# A nanobody against Haloferax volcanii 6-phosphogluconate dehydrogenase

The target is the NAD(+)-dependent, decarboxylating 6-phosphogluconate dehydrogenase (gndA) of Haloferax volcanii.

Target sequence: MQLGVIGLGRMGRIVVDRVLDAGHEVVAFDLSAEAVAAAADAGAEPADSVADLVDRLGDDKRIWLMVPAGDAVDATLDDLDPHLDGDDVVVDGGNSHFEESVRRAEACSAAYLDCGTSGGPAGAELGFSLMVGGPQWAYDELTPVFDAVATGPDGHGHMGDSGSGHYVKMVHNGVEYALMQAYGEGFELLAEGRYDLDLESVAKTWNNGAVIRSWLLELCEEAFREEGSDLGDVDDHVAGGSTGTWTVQEALEQEVPVPLIYQSLAERFGSRADDRFSRRLANRLRYGFGRHEVARKDD

Starting nanobody: QVQLVETGGGLVQPGGSLRLSCTASGFTFSKYAMNWVRQAPGKGLEWLSAISWSGGSTYYADSVKGRFTISRDNAKNTLYLQMNSLQPDDTAVYFCARTTYKENPETGYSYYSFDSWGQGTQVTVSS

In silico complex, binder last:
Amino acid sequence: MQLGVIGLGRMGRIVVDRVLDAGHEVVAFDLSAEAVAAAADAGAEPADSVADLVDRLGDDKRIWLMVPAGDAVDATLDDLDPHLDGDDVVVDGGNSHFEESVRRAEACSAAYLDCGTSGGPAGAELGFSLMVGGPQWAYDELTPVFDAVATGPDGHGHMGDSGSGHYVKMVHNGVEYALMQAYGEGFELLAEGRYDLDLESVAKTWNNGAVIRSWLLELCEEAFREEGSDLGDVDDHVAGGSTGTWTVQEALEQEVPVPLIYQSLAERFGSRADDRFSRRLANRLRYGFGRHEVARKDD
Amino acid sequence: QVQLVETGGGLVQPGGSLRLSCTASGFTFSKYAMNWVRQAPGKGLEWLSAISWSGGSTYYADSVKGRFTISRDNAKNTLYLQMNSLQPDDTAVYFCARTTYKENPETGYSYYSFDSWGQGTQVTVSS
């Protein structure tokens, strides 16, 4: 089928390349001329603008958005909407908050699919896991495209109504944070514990039959292989956290307890601070009631 | 050695118009999306408008939609902002900025950033 792709950053290019490799046609546009030229070299039909992209597409337009989350999505939809009707389908493959996806689905003249996309840059080789929300008929129409972009026929699914795709993806990321923290704590205990262990070997052994096997554990094995069991040069500062924050906020609003996800987010925040006011006060209080010696920064 | 130089600012009465220019050098202007951004006194940066490399797609913040028009002349390496129906709260320093992509290393998703800025030009709308 013919697919329009708007947004040709790293993830958008993976979509283009996989759809082309499956034998579909792509019309591609981006704000950057270099990005458009690179997609054209891969076999996409270049477009000069959103209007030009739409003119090159036939009736019943199918358009995949891979633009940065936020105002860029709204601006792109505003540019598209005069050319769209109810037979057209727009897929938002970006990383938007699910409430924004609901709002956009209500406002869009076309059918709007919110597509949570997991796998990151590894999706180029392996394909993605796709969590899609919105109208069932629109999801069904795009199954050939989802088959191409996903890791396989089971690598995509219709989650439910509008917003459910980005919602499920958000919760997936919250779970991911908790799992990363749990593996990190386990390996730290092993690394600092009483035995001299080869952590690559431990991770490999666990990932071959143990109940905690996972892709994350495979990445642990790889990390120990490349960096050594002590992770030598790797810094302990952990960036990010926006989707984990969204997960916790939603859980609070729904009154669903998610203590492991919350704690993993807090550990990320704590990793960014060297001099914690809370610890300085706790240290000082030991003197105030127990007459313990107070450690000073110069000591 | 990327340089962006804004001109055309000044004092204007409410309801008036101004046209800002931004002259680019040190890079291939026609390959980049360009932006206008402003900073009002005592406030943070506010993105106003973007234009694609060809000039074929334009985008506007809600605060200026319908009043401001971005354009470019790739033969002259110049970006423009036509500002109509100016109000006192449009008083700010106006910057042009070149778009770049950055990636979130966790997700692989891109976000827009600005890797080069001009010095800015002052626009004052007197009440």

The site consists largely of target loops, Gly7–Gly9, Asp30–Ser32, Ala47–Ser49, Met66–Pro68 and Gly93–Asn95, with neighboring helices supplying Arg10, Met11 and Asp79. Numbering is sequential along each chain and follows no antibody scheme. All structures and binding effects here come from computation, not measurement. Each candidate is made from the template, the best design so far.

## Gly56Asn, Glu103Ser and Tyr109Leu

Given these mutations, the candidate is expected to fall far short of the starting template. No reliable pose emerges. In the template, CDR3 Glu103 forms a salt bridge with target Arg10, while Tyr109 lies against target Met11, Met66, Gly94 and Asn95 and hydrogen-bonds to the Gly93 backbone. Losing that charge and ring plausibly hurts, although replacing Gly56, near target Ser49, may also contribute.

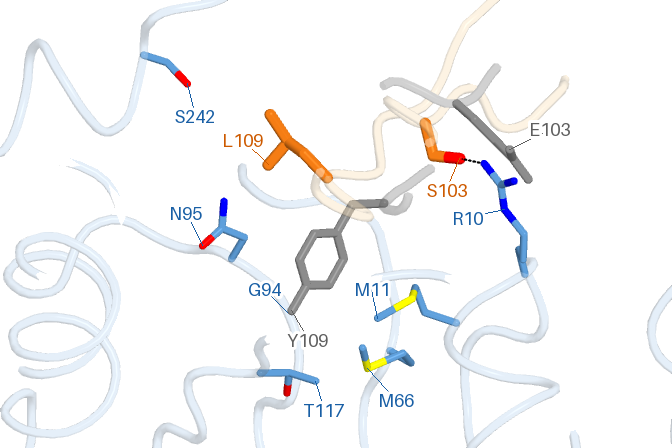
Tyr109Leu and Glu103Ser, with old side chains gray, new ones orange and target residues, including Arg10, Met11 and Met66, blue. Each close-up shows one of several predicted models, with close polar atoms joined by dashes; only those that persist from model to model count as bonds in the text.

## Ala33Ile, Trp53His and Glu106Phe

The computed verdict on this trio is greatly reduced binding. Again the pose is uncertain, so only the old contacts offer clues. Binder Ala33 touches target Leu31, Trp53 spans target Leu31–Ala33 and Asp48, and Glu106 pairs with target Arg268. Crowding, a smaller ring or a lost charge could each be responsible.

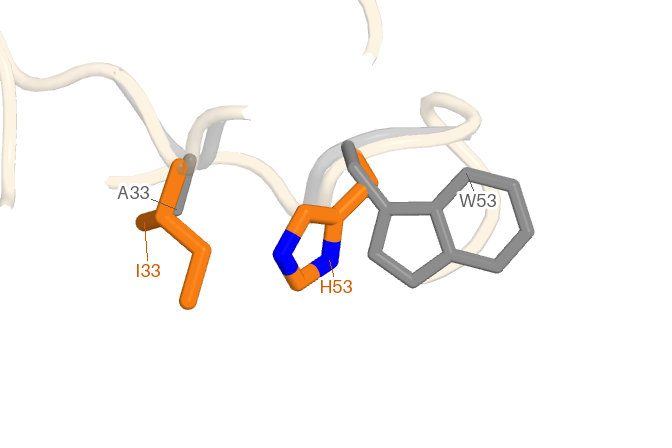
Trp53His and Ala33Ile, with the old binder superimposed on the new pose.

## Ala50Leu, Tyr111Thr and Ser116Tyr

This candidate's predicted affinity increases, and it becomes the template. In CDR2, Leu50 reaches target Leu31, which alanine does not. Binder position 111 still grazes target Pro68, and 116 makes no lasting contact. The hydrophobic pairing may outweigh two lost contacts, Tyr59 with target Leu31 and Lys65 with target Asp78, but its contribution is not isolated.

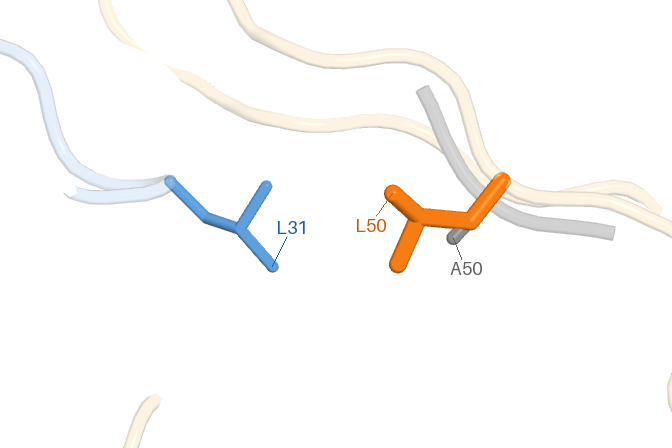
Ala50Leu beside target Leu31.

## Leu50Arg, Thr111Tyr and Tyr116Ser

After these mutations, the binder is predicted to bind more loosely, so the template stays. Arg50 only brushes target Leu31, and a charged side chain probably suits that nonpolar neighbor poorly. The two accompanying reversions may share the blame.

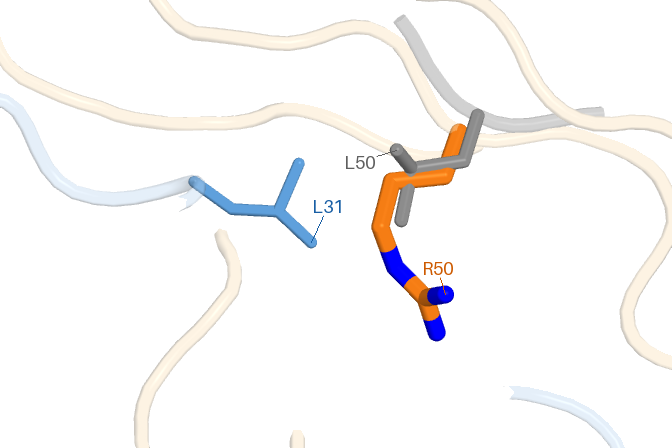
Leu50Arg beside target Leu31.

## Ser110Met, Ser113Thr and Tyr116Val

This set is modelled as probably indistinguishable from the template and is not kept. Where Ser110 skims target Pro68, Met110 rests against target Gly9, and Tyr101 gains contact with target Ser32. Binder positions 113 and 116 remain unengaged. The added packing brings no evident benefit.

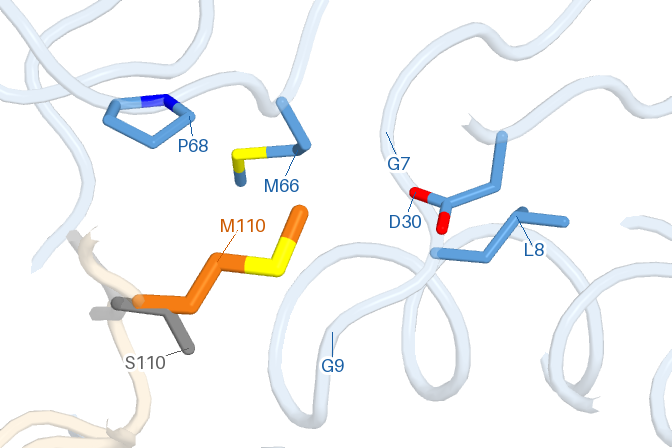
Ser110Met among target Gly7–Gly9, Asp30, Met66 and Pro68.

## Ser30Arg, Ser110Val and Tyr116Val

With these mutations, the candidate is expected to surpass the template, and all three carry forward. Arg30, like serine, grazes target Ala33. Val110 lightly touches target Gly9 and Arg10 as well as Pro68, and Val116 has no stable partner. Such faint contacts do not explain the gain.

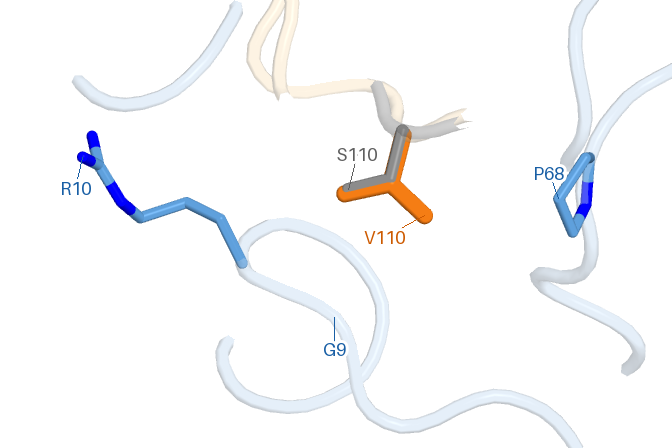
Ser110Val near target Gly9, Arg10 and Pro68.

## Arg30Ser, Thr107Tyr and Ser113Thr

The predicted verdict on this combination is much weaker binding. Tyr107 keeps threonine's glancing contacts and adds one with target Glu176, while contacts at binder positions 30 and 113 are unchanged. Nearby Tyr109, however, loses its packing against target Met11 and Met66 and its hydrogen bond to target Gly93. The bulkier residue may disturb the loop that seats it.

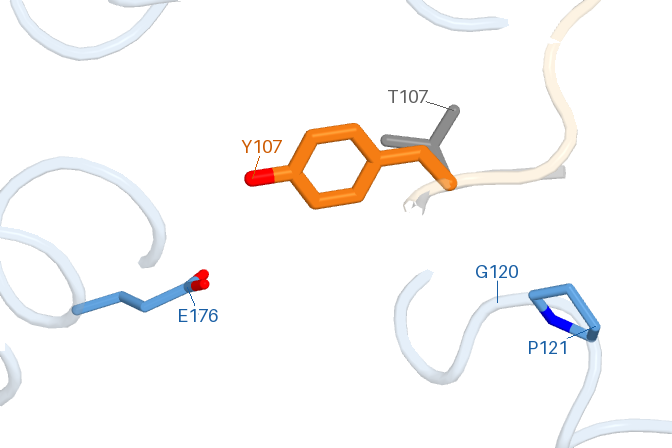
Thr107Tyr near target Gly120, Pro121 and Glu176.

## Thr99Leu and Lys102Thr

This candidate's computed affinity is roughly maintained, and the template stays. Leu99 meets target Leu31, where threonine has no lasting contact, while binder position 102 remains free. Either the new contact adds little here or the second mutation offsets it.

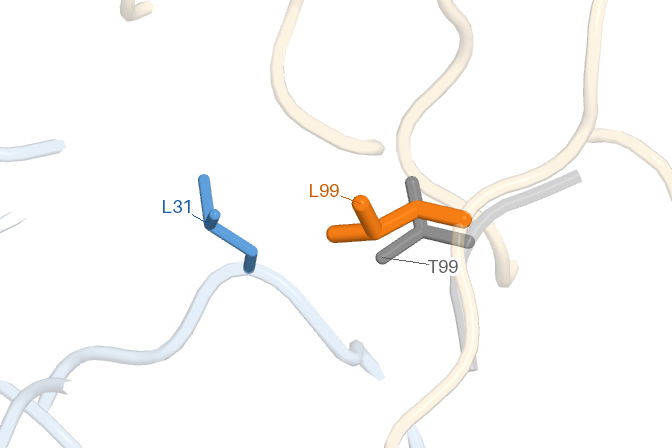
Thr99Leu beside target Leu31.

## Arg30Ser, Asn104Asp and Pro105Glu

After these mutations, the binder is expected to bind about as before, and none is kept. The three positions touch the target faintly at most, before and after. Elsewhere, Val110 settles against target Pro68 while Tyr112 loses target Ala72, possibly an even exchange.

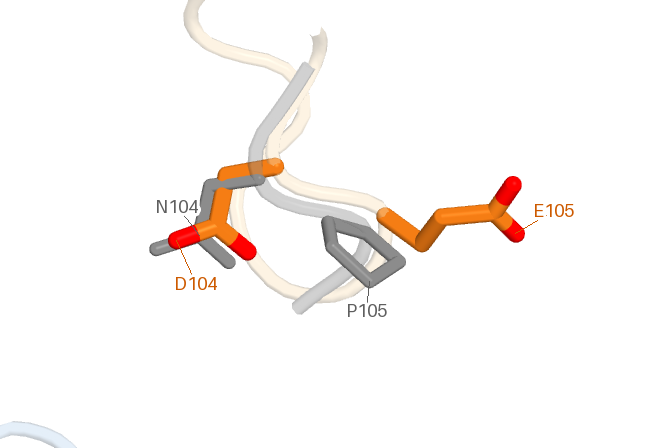
Pro105Glu and Asn104Asp, with no target residue near enough to show.

## Ala33Ser, Tyr101Phe and Val110Arg

This set is modelled as probably tighter than the template and replaces it. Phe101 gives up tyrosine's hydrogen bond and packing with target Asp30, but Arg110 forms a salt bridge to that carboxylate and lies against target Gly9. Ser33 keeps alanine's contact with target Leu31 and adds a hydrogen bond to its backbone, while Trp53 gains target Phe29 and Val36. A charged partner may suit the aspartate better than a hydroxyl, though the three effects cannot be separated.

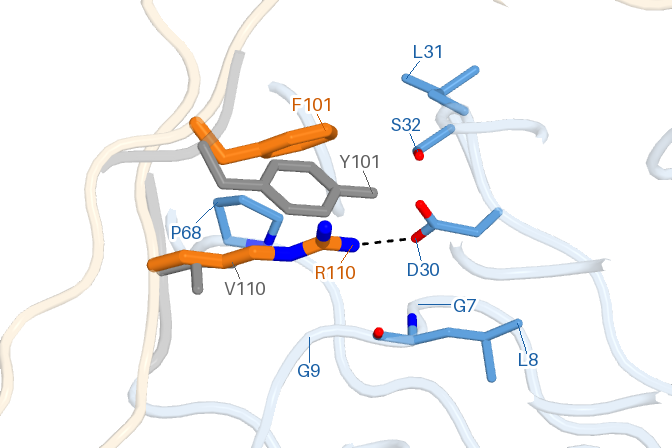
Val110Arg and Tyr101Phe around target Gly7–Gly9, Asp30–Ser32 and Pro68.

## Thr99Leu and Ser113Thr

Given this pair, the candidate is expected to edge past the template, and both carry forward. Leu99 again reaches target Leu31, and Phe101 now closes onto target Leu31 and Ser32. Binder position 113 still has no partner. The contrast with the earlier Thr99Leu candidate suggests that its value depends on its neighbors, although the companion mutation also differs.

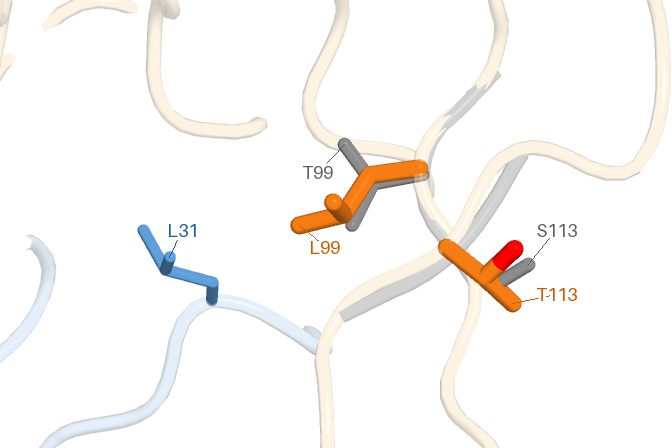
Thr99Leu and Ser113Thr with target Leu31.

## Arg30Ser, Ser33Ala and Thr111Ile

The computed verdict on these mutations is slightly reduced binding. Binder Ala33 still touches target Leu31 but lacks the hydroxyl that bonds to its backbone, a plausible small cost. Trp53 also loses target Phe29, and Ile111 loses threonine's light touch on target Pro68. Binder position 30 is unengaged either way.

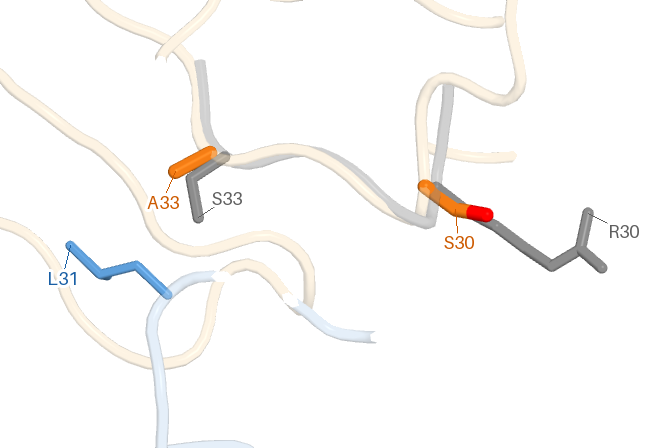
Ser33Ala and Arg30Ser with target Leu31.

## Thr107Val, Arg110Val and Tyr112Leu

This candidate's predicted affinity drops sharply. Val110 cannot form the salt bridge with target Asp30, and Leu112 retains target Pro68 but not Leu31 or Ala72. Val107 remains peripheral. Glu103 loses its salt bridge to target Arg10 and Tyr109 leaves both target methionines, although each gains a hydrogen bond to the target backbone. The damage appears to spread across CDR3.

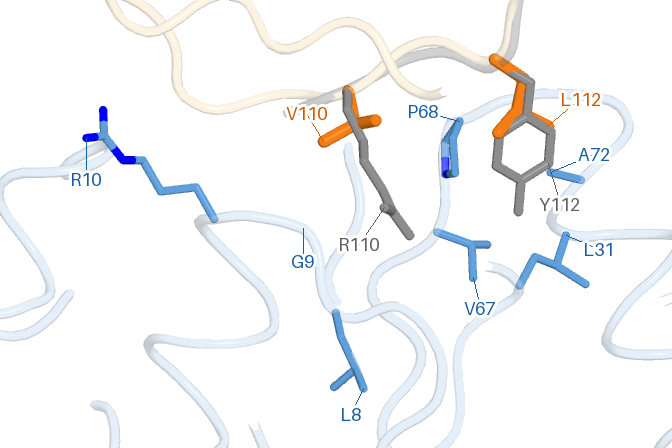
Arg110Val and Tyr112Leu near target Gly9, Arg10, Leu31, Pro68 and Ala72.

## Leu50Val

After Leu50Val alone, the binder is predicted to bind about as before, and the template stays. The shorter valine loses contact with target Leu31. That contact therefore seems dispensable here, perhaps because binder Leu99 and Phe101 now cover the same residue.

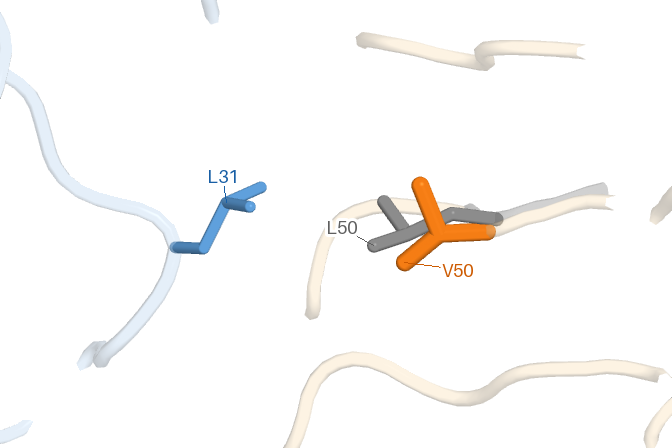
Leu50Val beside target Leu31.

## What the target asks of a binder

The best design is the template established by Thr99Leu and Ser113Thr, predicted to bind far better than the start, with a confidently modelled interface. It also carries Ser30Arg, Ala33Ser, Ala50Leu, Tyr101Phe, Ser110Arg, Tyr111Thr and Ser116Val.

Final sequence: QVQLVETGGGLVQPGGSLRLSCTASGFTFRKYSMNWVRQAPGKGLEWLSLISWSGGSTYYADSVKGRFTISRDNAKNTLYLQMNSLQPDDTAVYFCARLTFKENPETGYRTYTFDVWGQGTQVTVSS

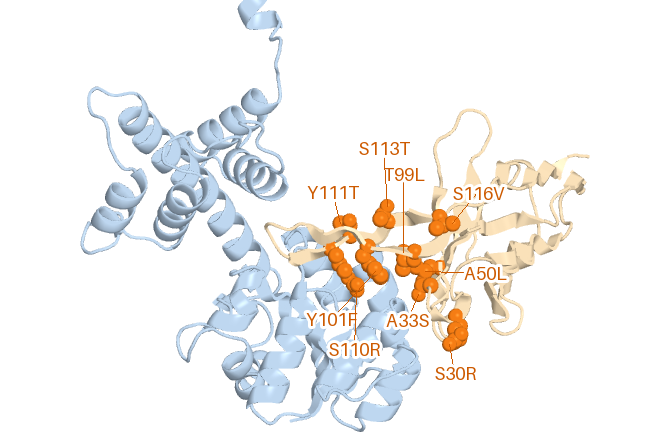
The final complex, with the target pale blue, the binder pale orange and mutated side chains as orange spheres.

The predictions favor surrounding target Leu31 with aliphatic and aromatic side chains: Leu99, Phe101 and Tyr112, with leucine or valine acceptable at binder position 50. They favor a small hydrogen-bonding residue at binder position 33, and complementary charges, with Arg110 facing target Asp30 and Glu103 facing target Arg10. Trp53 and Tyr109 each combine broad packing with a hydrogen bond to the target backbone. Ser54, Ser57 and Tyr59, never varied, supply further hydrogen bonds around target Asp48 and Asp79.

The predictions disfavor shrinking binder Trp53, Tyr109 or Tyr112, removing those salt bridges, placing arginine at position 50, and loop changes that unseat Tyr109. Each of these warnings rests on mutations tried in combination.